A tryptophan sits on a loop at this binding site, beside helices that carry both hydrophobic and positively charged side chains. The target is an Ataxia telangiectasia mutated family protein from Panicum virgatum, possibly just one domain of it. All structures and binding effects described here are computed, not measured.

Target sequence: MPQKLKGKFYRTAIRPAILYGAECWPTKRRHVQQLSVAEMRMLRWFCGHTRRDRVRNEVIRDRVGMAPIEEKLTQHRLRWFGHVQRRPPEAPVRNGILELVDNVKRGRGRPKLTWDESVKRDLKDWNISKEIALDRSAWRLAINVPEP

Starting binder: SREEIERLIAELEEMAGAFQRDMFRIMRDAARDSDDDPEAREEWARENAEVISRMLSRALRDIIREARRQ

Computed backbone of the complex, before any changes:
Amino acid sequence: MPQKLKGKFYRTAIRPAILYGAECWPTKRRHVQQLSVAEMRMLRWFCGHTRRDRVRNEVIRDRVGMAPIEEKLTQHRLRWFGHVQRRPPEAPVRNGILELVDNVKRGRGRPKLTWDESVKRDLKDWNISKEIALDRSAWRLAINVPEP
Amino acid sequence: SREEIERLIAELEEMAGAFQRDMFRIMRDAARDSDDDPEAREEWARENAEVISRMLSRALRDIIREARRQ
């Protein structure tokens, strides 16, 4: 019973909070890694392990049956990319989250990693052609990360 | 047992607080790496923190209520 409630708390509160604003988060790998560390602390607590137990993260994730948060964040980014790609090119995008994720505002000085660059990296890492995004059904299948 | 349930509730509250602190820290670090207006960075962080806090509080209340029914 306690494991069920801990798992429910993770699935209904923790993971949705991490994924909230996924389109608004900077896409730097350091910040994604920081999120993963925070998630693993919660998963270890859920499983009753501490860092001193030295149980590997993959064993913890296998035990709880959850996909790594990095993969889910990538799925959210690619899902949003698909939506953007299927909109008419002349239509204005009036989504505040889209404007933040698109990085339409650039600061002065040296360039920063953009949402577009992060999507290109994701497509390469997942071996997916961006042209598939025009087919909604095929895109949804290509980017799916199953959850238990 | 009631004692086990109350112990679980205390653990949930402690872990929720720790997670919230981690999330806010990560959000601030991410905002600092942007070249955006500092005032806009603070507003963005505050708005997201408020939403996350409400999501966590609502879910925590629902879980605690469920735990006490058992």

The 70-residue binder lays two helices across the site, where the loop tryptophan is target Trp25. Every substitution is in the binder, and each mutant is built from and compared with the current lead, initially the starting design.

What do Glu11→Tyr, Asp22→Val, Ala30→Phe and Glu66→Gly do together?

Result: They are predicted to diminish binding sharply, and no reliable pose emerges. The three acids being replaced form salt bridges with target Lys6, Arg41 and Lys8, respectively. Their loss may matter, as may the bulk of Phe30 near target Pro26 and His31, but the effects cannot be separated.

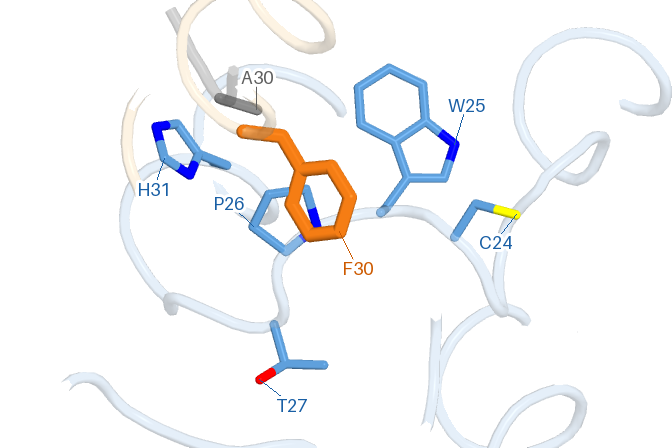
Ala30→Phe, overlaid on the earlier pose, near target Trp25, Pro26 and His31 (old side chain gray, new orange, target blue). In every panel, a dashed line is a polar contact in that particular model; only those that persist from model to model count as bonds in the text.

How does Ile52→Glu fare in the second helix?

Result: The mutant ranks lower. The isoleucine packs against target Ala17 and Tyr20, whereas the glutamate only grazes them and Trp25. A charged group is probably a poor match for this largely nonpolar patch.

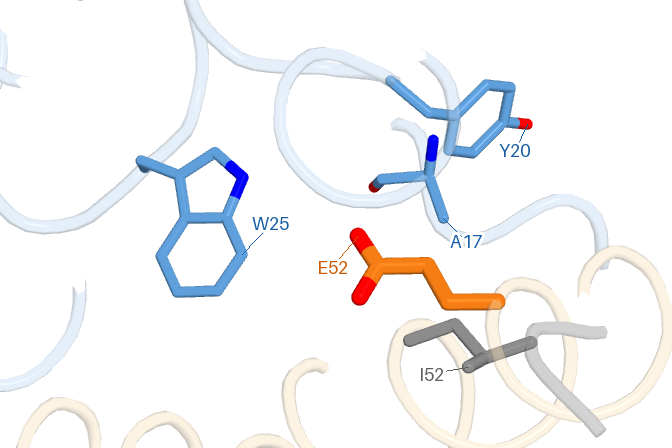
Ile52→Glu beside target Ala17, Tyr20 and Trp25.

What follows from Glu11→Lys, Phe19→Val, Met23→Glu and Leu56→Phe?

Result: This is a far poorer predicted binder, with no dependable pose. In the lead, binder Phe19 and Met23 cover hydrophobic target residues including Ile18, Leu35 and Met42, and binder Leu56 rests on target Ala13. Shrinking or charging that core could be costly, as could facing target Lys6 with another lysine.

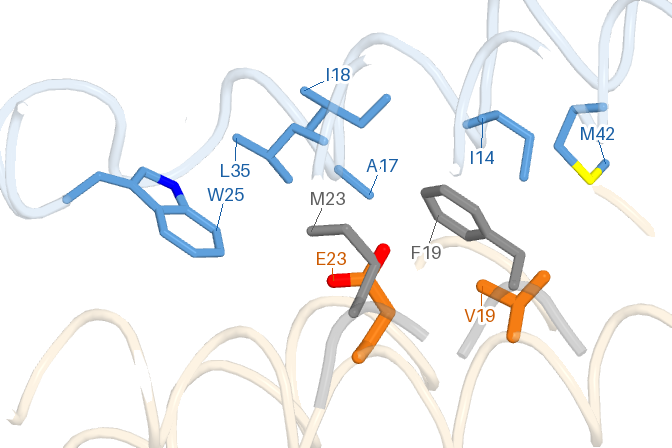
Phe19→Val and Met23→Glu, overlaid on the earlier pose, among target Ile14, Ile18, Trp25, Leu35 and Met42.

What about Ala16→Leu, Asp35→Pro, Ala59→Leu and Glu66→Gln?

Result: The combination scores far below the lead and cannot be placed with confidence. The original alanines sit against target Phe9 and Ala13, where leucines may not fit. The acids that pair with target Lys112 and Lys8 also disappear, so no single cause stands out.

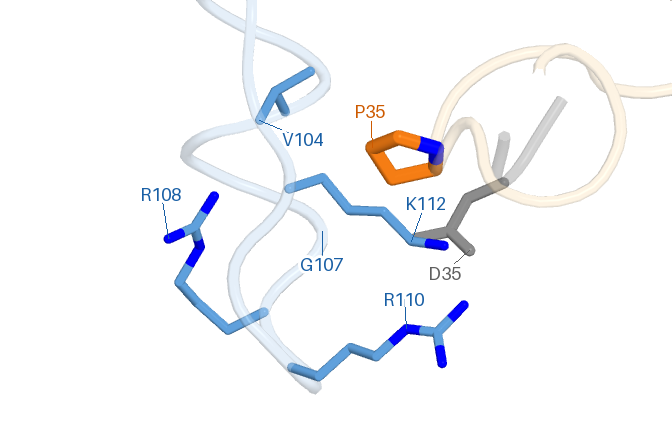
Asp35→Pro near target Arg108, Arg110 and Lys112.

What happens with Met55→Gly?

Result: It ranks worse. The methionine lies against target Pro16, but glycine makes no lasting contact and the binder shifts. Lost packing is a likely cause, and glycine also tends to loosen helices.

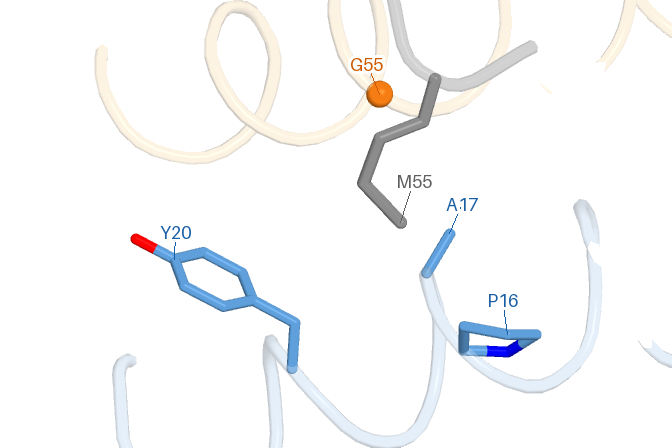
Met55→Gly opposite target Pro16, Ala17 and Tyr20.

How does the second helix respond to Ala59→Pro?

Result: The substitution is predicted to boost binding, and this mutant becomes the current lead. Both residues pack against target Ala13, so the local contact does not explain the gain. Proline can bend a helix and might adjust how the binder sits. Farther away, binder Asp29 gains a salt bridge to target Arg30 as binder Asp33 loses one.

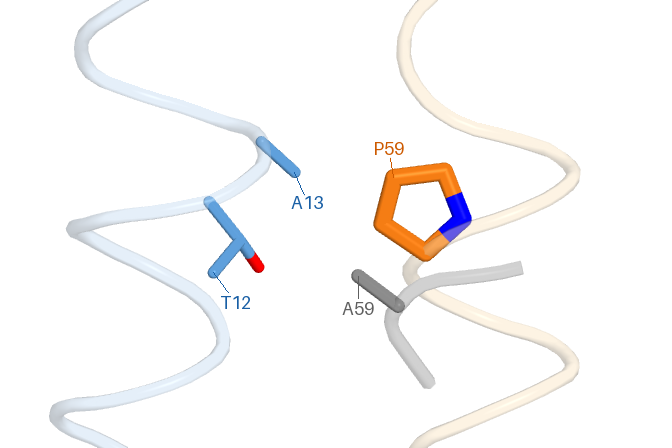
Ala59→Pro beside target Thr12 and Ala13.

What is the effect of Asp22→Glu, which lengthens an acid?

Result: The mutant is a poorer predicted binder. Either acid touches target Ala38 and pairs with Arg41, leaving no obvious local explanation. Elsewhere, binder Glu11 and Leu12 lose contacts with target Trp45, which may contribute.

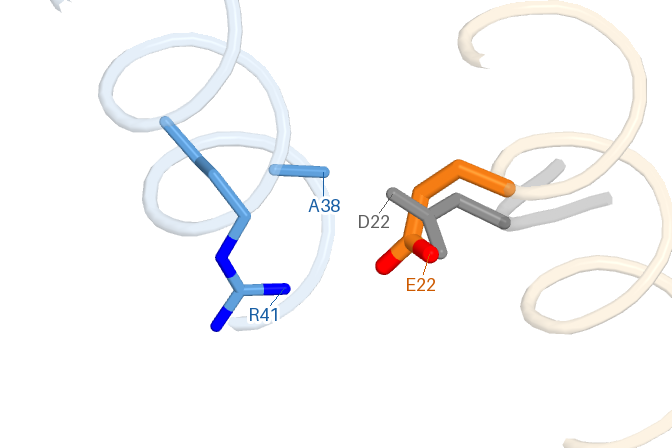
Asp22→Glu next to target Ala38 and Arg41.

Does the charge reversal Glu47→Arg matter?

Result: Predicted binding is essentially unchanged, and the lead stays. The glutamate has no persistent target partner, while the arginine hydrogen-bonds to the backbone of target Arg106. An extra contact evidently need not improve a design.

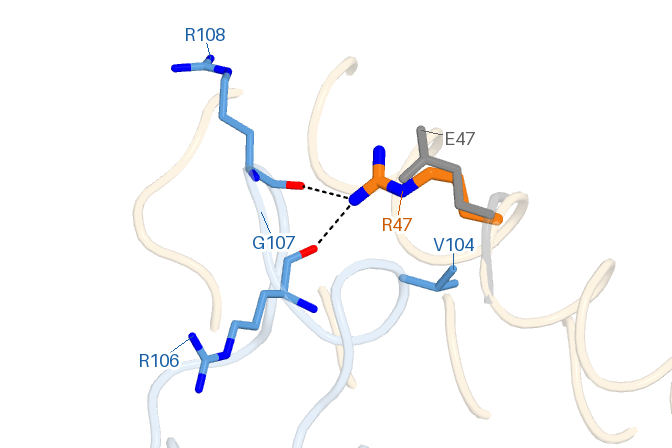
Glu47→Arg near target Val104, Arg106 and Arg108.

What does Met55→Arg do?

Result: It ranks about level with the lead, which is retained. Arginine keeps the packing that methionine now makes on target Ala17 and Tyr20, though not on Pro16. Taken with the glycine mutant, this suggests that a long side chain is useful here and a charged tip is tolerated.

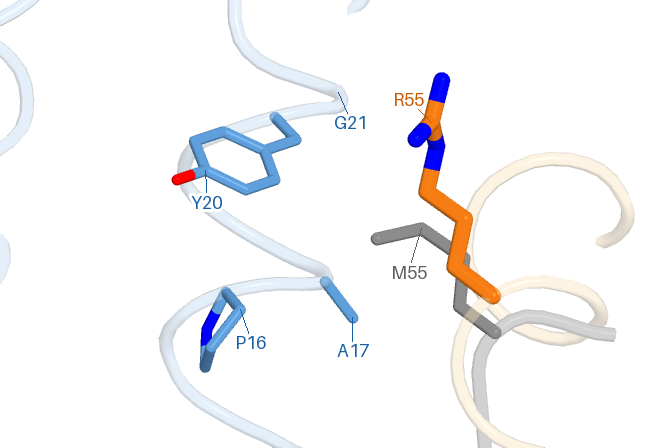
Met55→Arg against target Pro16, Ala17 and Tyr20.

How does Ala30→Val fare near the end of the first helix?

Result: The mutant scores above the current lead and replaces it. In the outgoing lead, alanine only brushes target Pro26, His31 and Pro111. Valine packs against Trp25, Pro26 and His31, plausibly filling a small gap among their rings. Binder Asp33 also regains its salt bridge to target Arg30, while losing the one to Lys28.

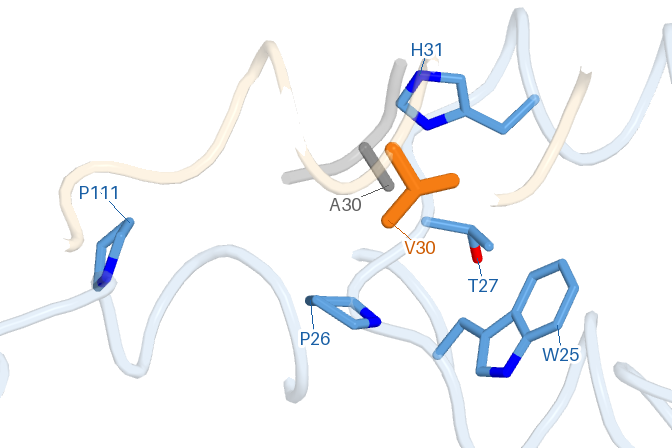
Ala30→Val among target Trp25, Pro26 and His31.

What comes of Ile26→Leu, a change of shape at the same size?

Result: It is predicted to diminish binding. Leucine keeps the isoleucine's contacts with target Gln34 and Leu35 and adds Trp25 and His31. However, binder Met23 loses target Ile18, and binder Asn48 loses its hydrogen bond to target Trp25. The different branching may unsettle its neighbors.

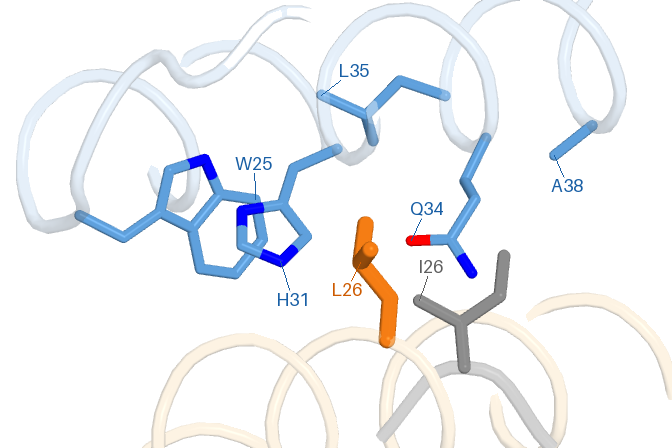
Ile26→Leu beside target Trp25, His31, Gln34 and Leu35.

What do Met15→Glu, Met27→Ile, Trp44→Phe and Glu66→Tyr do as a set?

Result: They give a better predicted binder, and all four pass into the new lead. Binder Glu15 gives up methionine's packing on target Met42, keeps Trp45 and forms a salt bridge with Arg41. Like their predecessors, binder Ile27 packs on target Trp25, and binder Phe44 on target Trp25 and Pro26. Binder Tyr66 stays against target Leu5 but lacks the salt bridge to Lys8. The new charge pair is an attractive explanation, although this mutant cannot assign the credit.

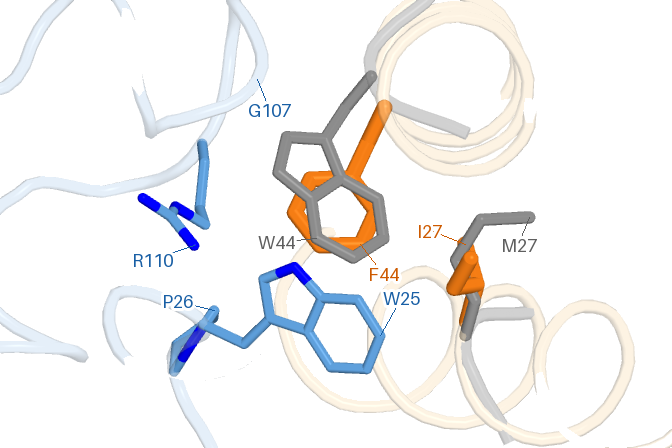
Trp44→Phe and Met27→Ile near target Trp25 and Pro26, with the old binder overlaid on the new pose.

What happens with Glu15→Arg, Phe44→Val, Ile52→Leu and Tyr66→Leu?

Result: The mutant ranks much lower, and its placement is uncertain. Arginine could repel target Arg41, the glutamate's partner, and valine offers less surface to target Trp25 and Pro26. The leucines might also alter packing on target Ala17 and Leu5.

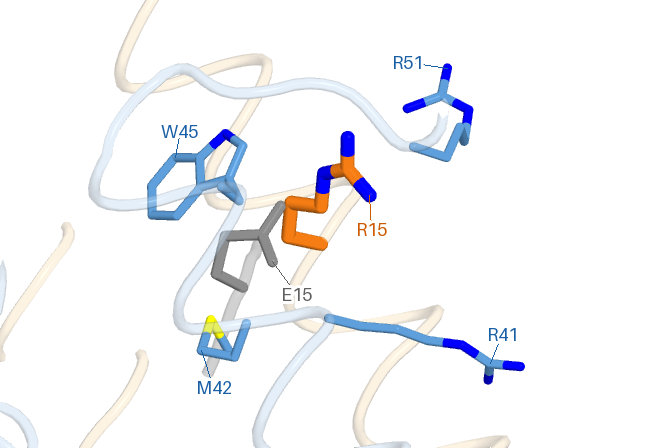
Glu15→Arg near target Arg41, Met42 and Trp45.

And with Glu15→Phe, Ile26→Val, Ala40→Phe and Phe44→Lys?

Result: Predicted binding diminishes greatly, with no trustworthy pose. The set removes the acid facing target Arg41, trims the side chain on target Gln34 and Leu35, and swaps the ring on target Trp25 for a charge. Binder Ala40 has no regular target contact to lose. Any of the four could contribute.

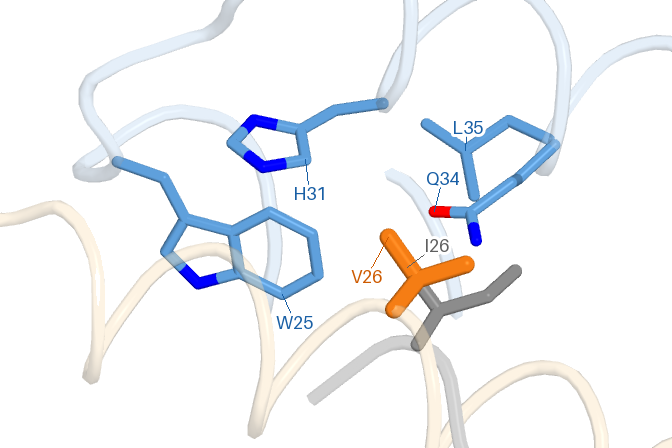
Ile26→Val near target Trp25, Gln34 and Leu35.

What does Glu15→Asp do on its own?

Result: It scores below the lead. Aspartate packs against target Trp45 and hydrogen-bonds to it, but the salt bridge with Arg41 is gone. The shorter acid probably cannot reach, which supports a role for that pairing.

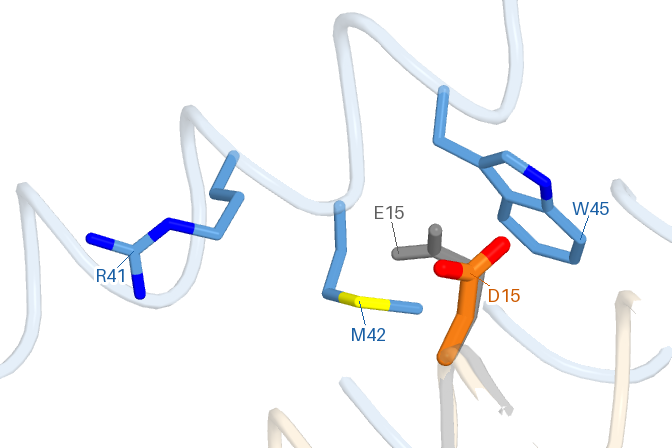
Glu15→Asp beside target Arg41 and Trp45.

How does Asp35→Phe fare in the binder's loop?

Result: The ranking hardly moves, so the lead is kept. Both side chains rest on target Pro111 despite their different chemistry, suggesting a tolerant position at the edge of the interface.

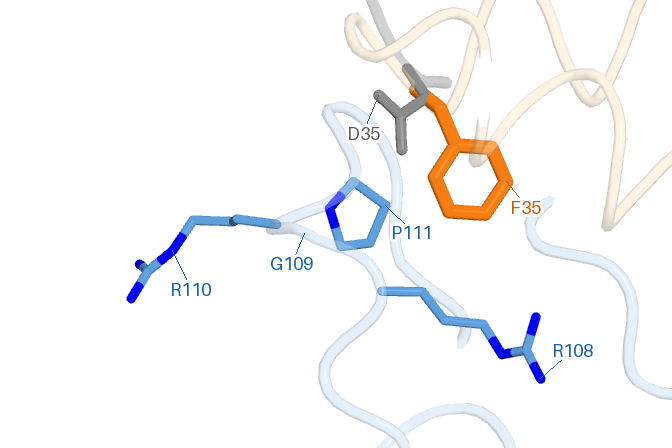
Asp35→Phe near target Arg110 and Pro111.

What follows from Asp22→Thr, Ile26→Ser, Ile63→Thr and Gln70→Arg?

Result: This mutant ranks far worse. Binder Ser26 trades packing on target Gln34 and Leu35 for a hydrogen bond to Gln34. Binder Thr63 keeps target Leu5 but loses Lys8 and Phe9. Position 22 makes only glancing contact before and after, and position 70 stays on target Met1. Replacing the isoleucines with small polar residues seems the likeliest cost, though neither change is tested alone.

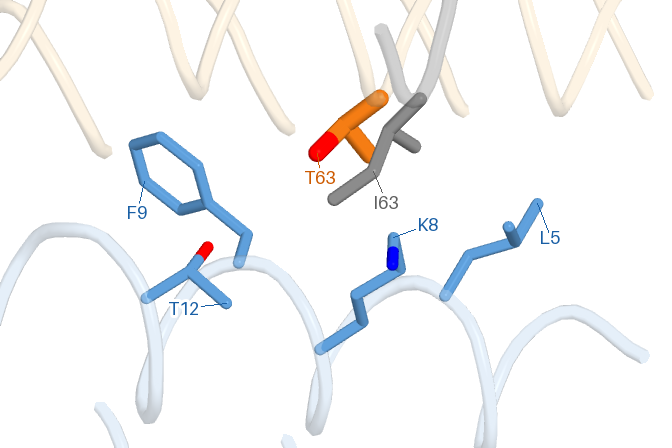
Ile63→Thr opposite target Leu5, Lys8 and Phe9.

The best design overall carries Met15→Glu, Met27→Ile, Ala30→Val, Trp44→Phe, Ala59→Pro and Glu66→Tyr. It is a far better predicted binder than the start, and its interface is modelled with confidence.

Final binder: SREEIERLIAELEEEAGAFQRDMFRIIRDVARDSDDDPEAREEFARENAEVISRMLSRPLRDIIRYARRQ

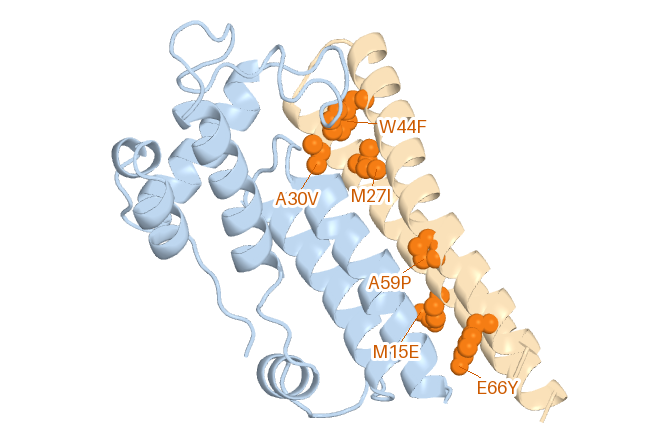
The whole final complex, with the target pale blue, the binder pale orange and side chains that differ from the start as orange spheres.

For this target, the predictions favor a broad hydrophobic face with well-placed acids along its edge. Binder Leu12, Ala16, Leu60 and Ile63 cover target Phe9, while binder Phe19 and Met23 meet the patch around target Ile18. Binder Ile27, Val30 and Phe44 surround target Trp25, with valine preferred to alanine at position 30. Isoleucine is favored over leucine at binder position 26 and over glutamate at 52. Position 55 suits a long side chain, and 59 does better with proline than alanine.

Among the acids, binder Glu11, Glu15 and Asp33 pair with target Lys6, Arg41 and Arg30, respectively. Length matters: the predictions prefer glutamate at binder position 15 but aspartate at 22, while positions 35 and 47 appear more forgiving. They argue against glycine at 55 and, less directly, against small or charged replacements in the hydrophobic face and positive charges opposite the target's basic residues.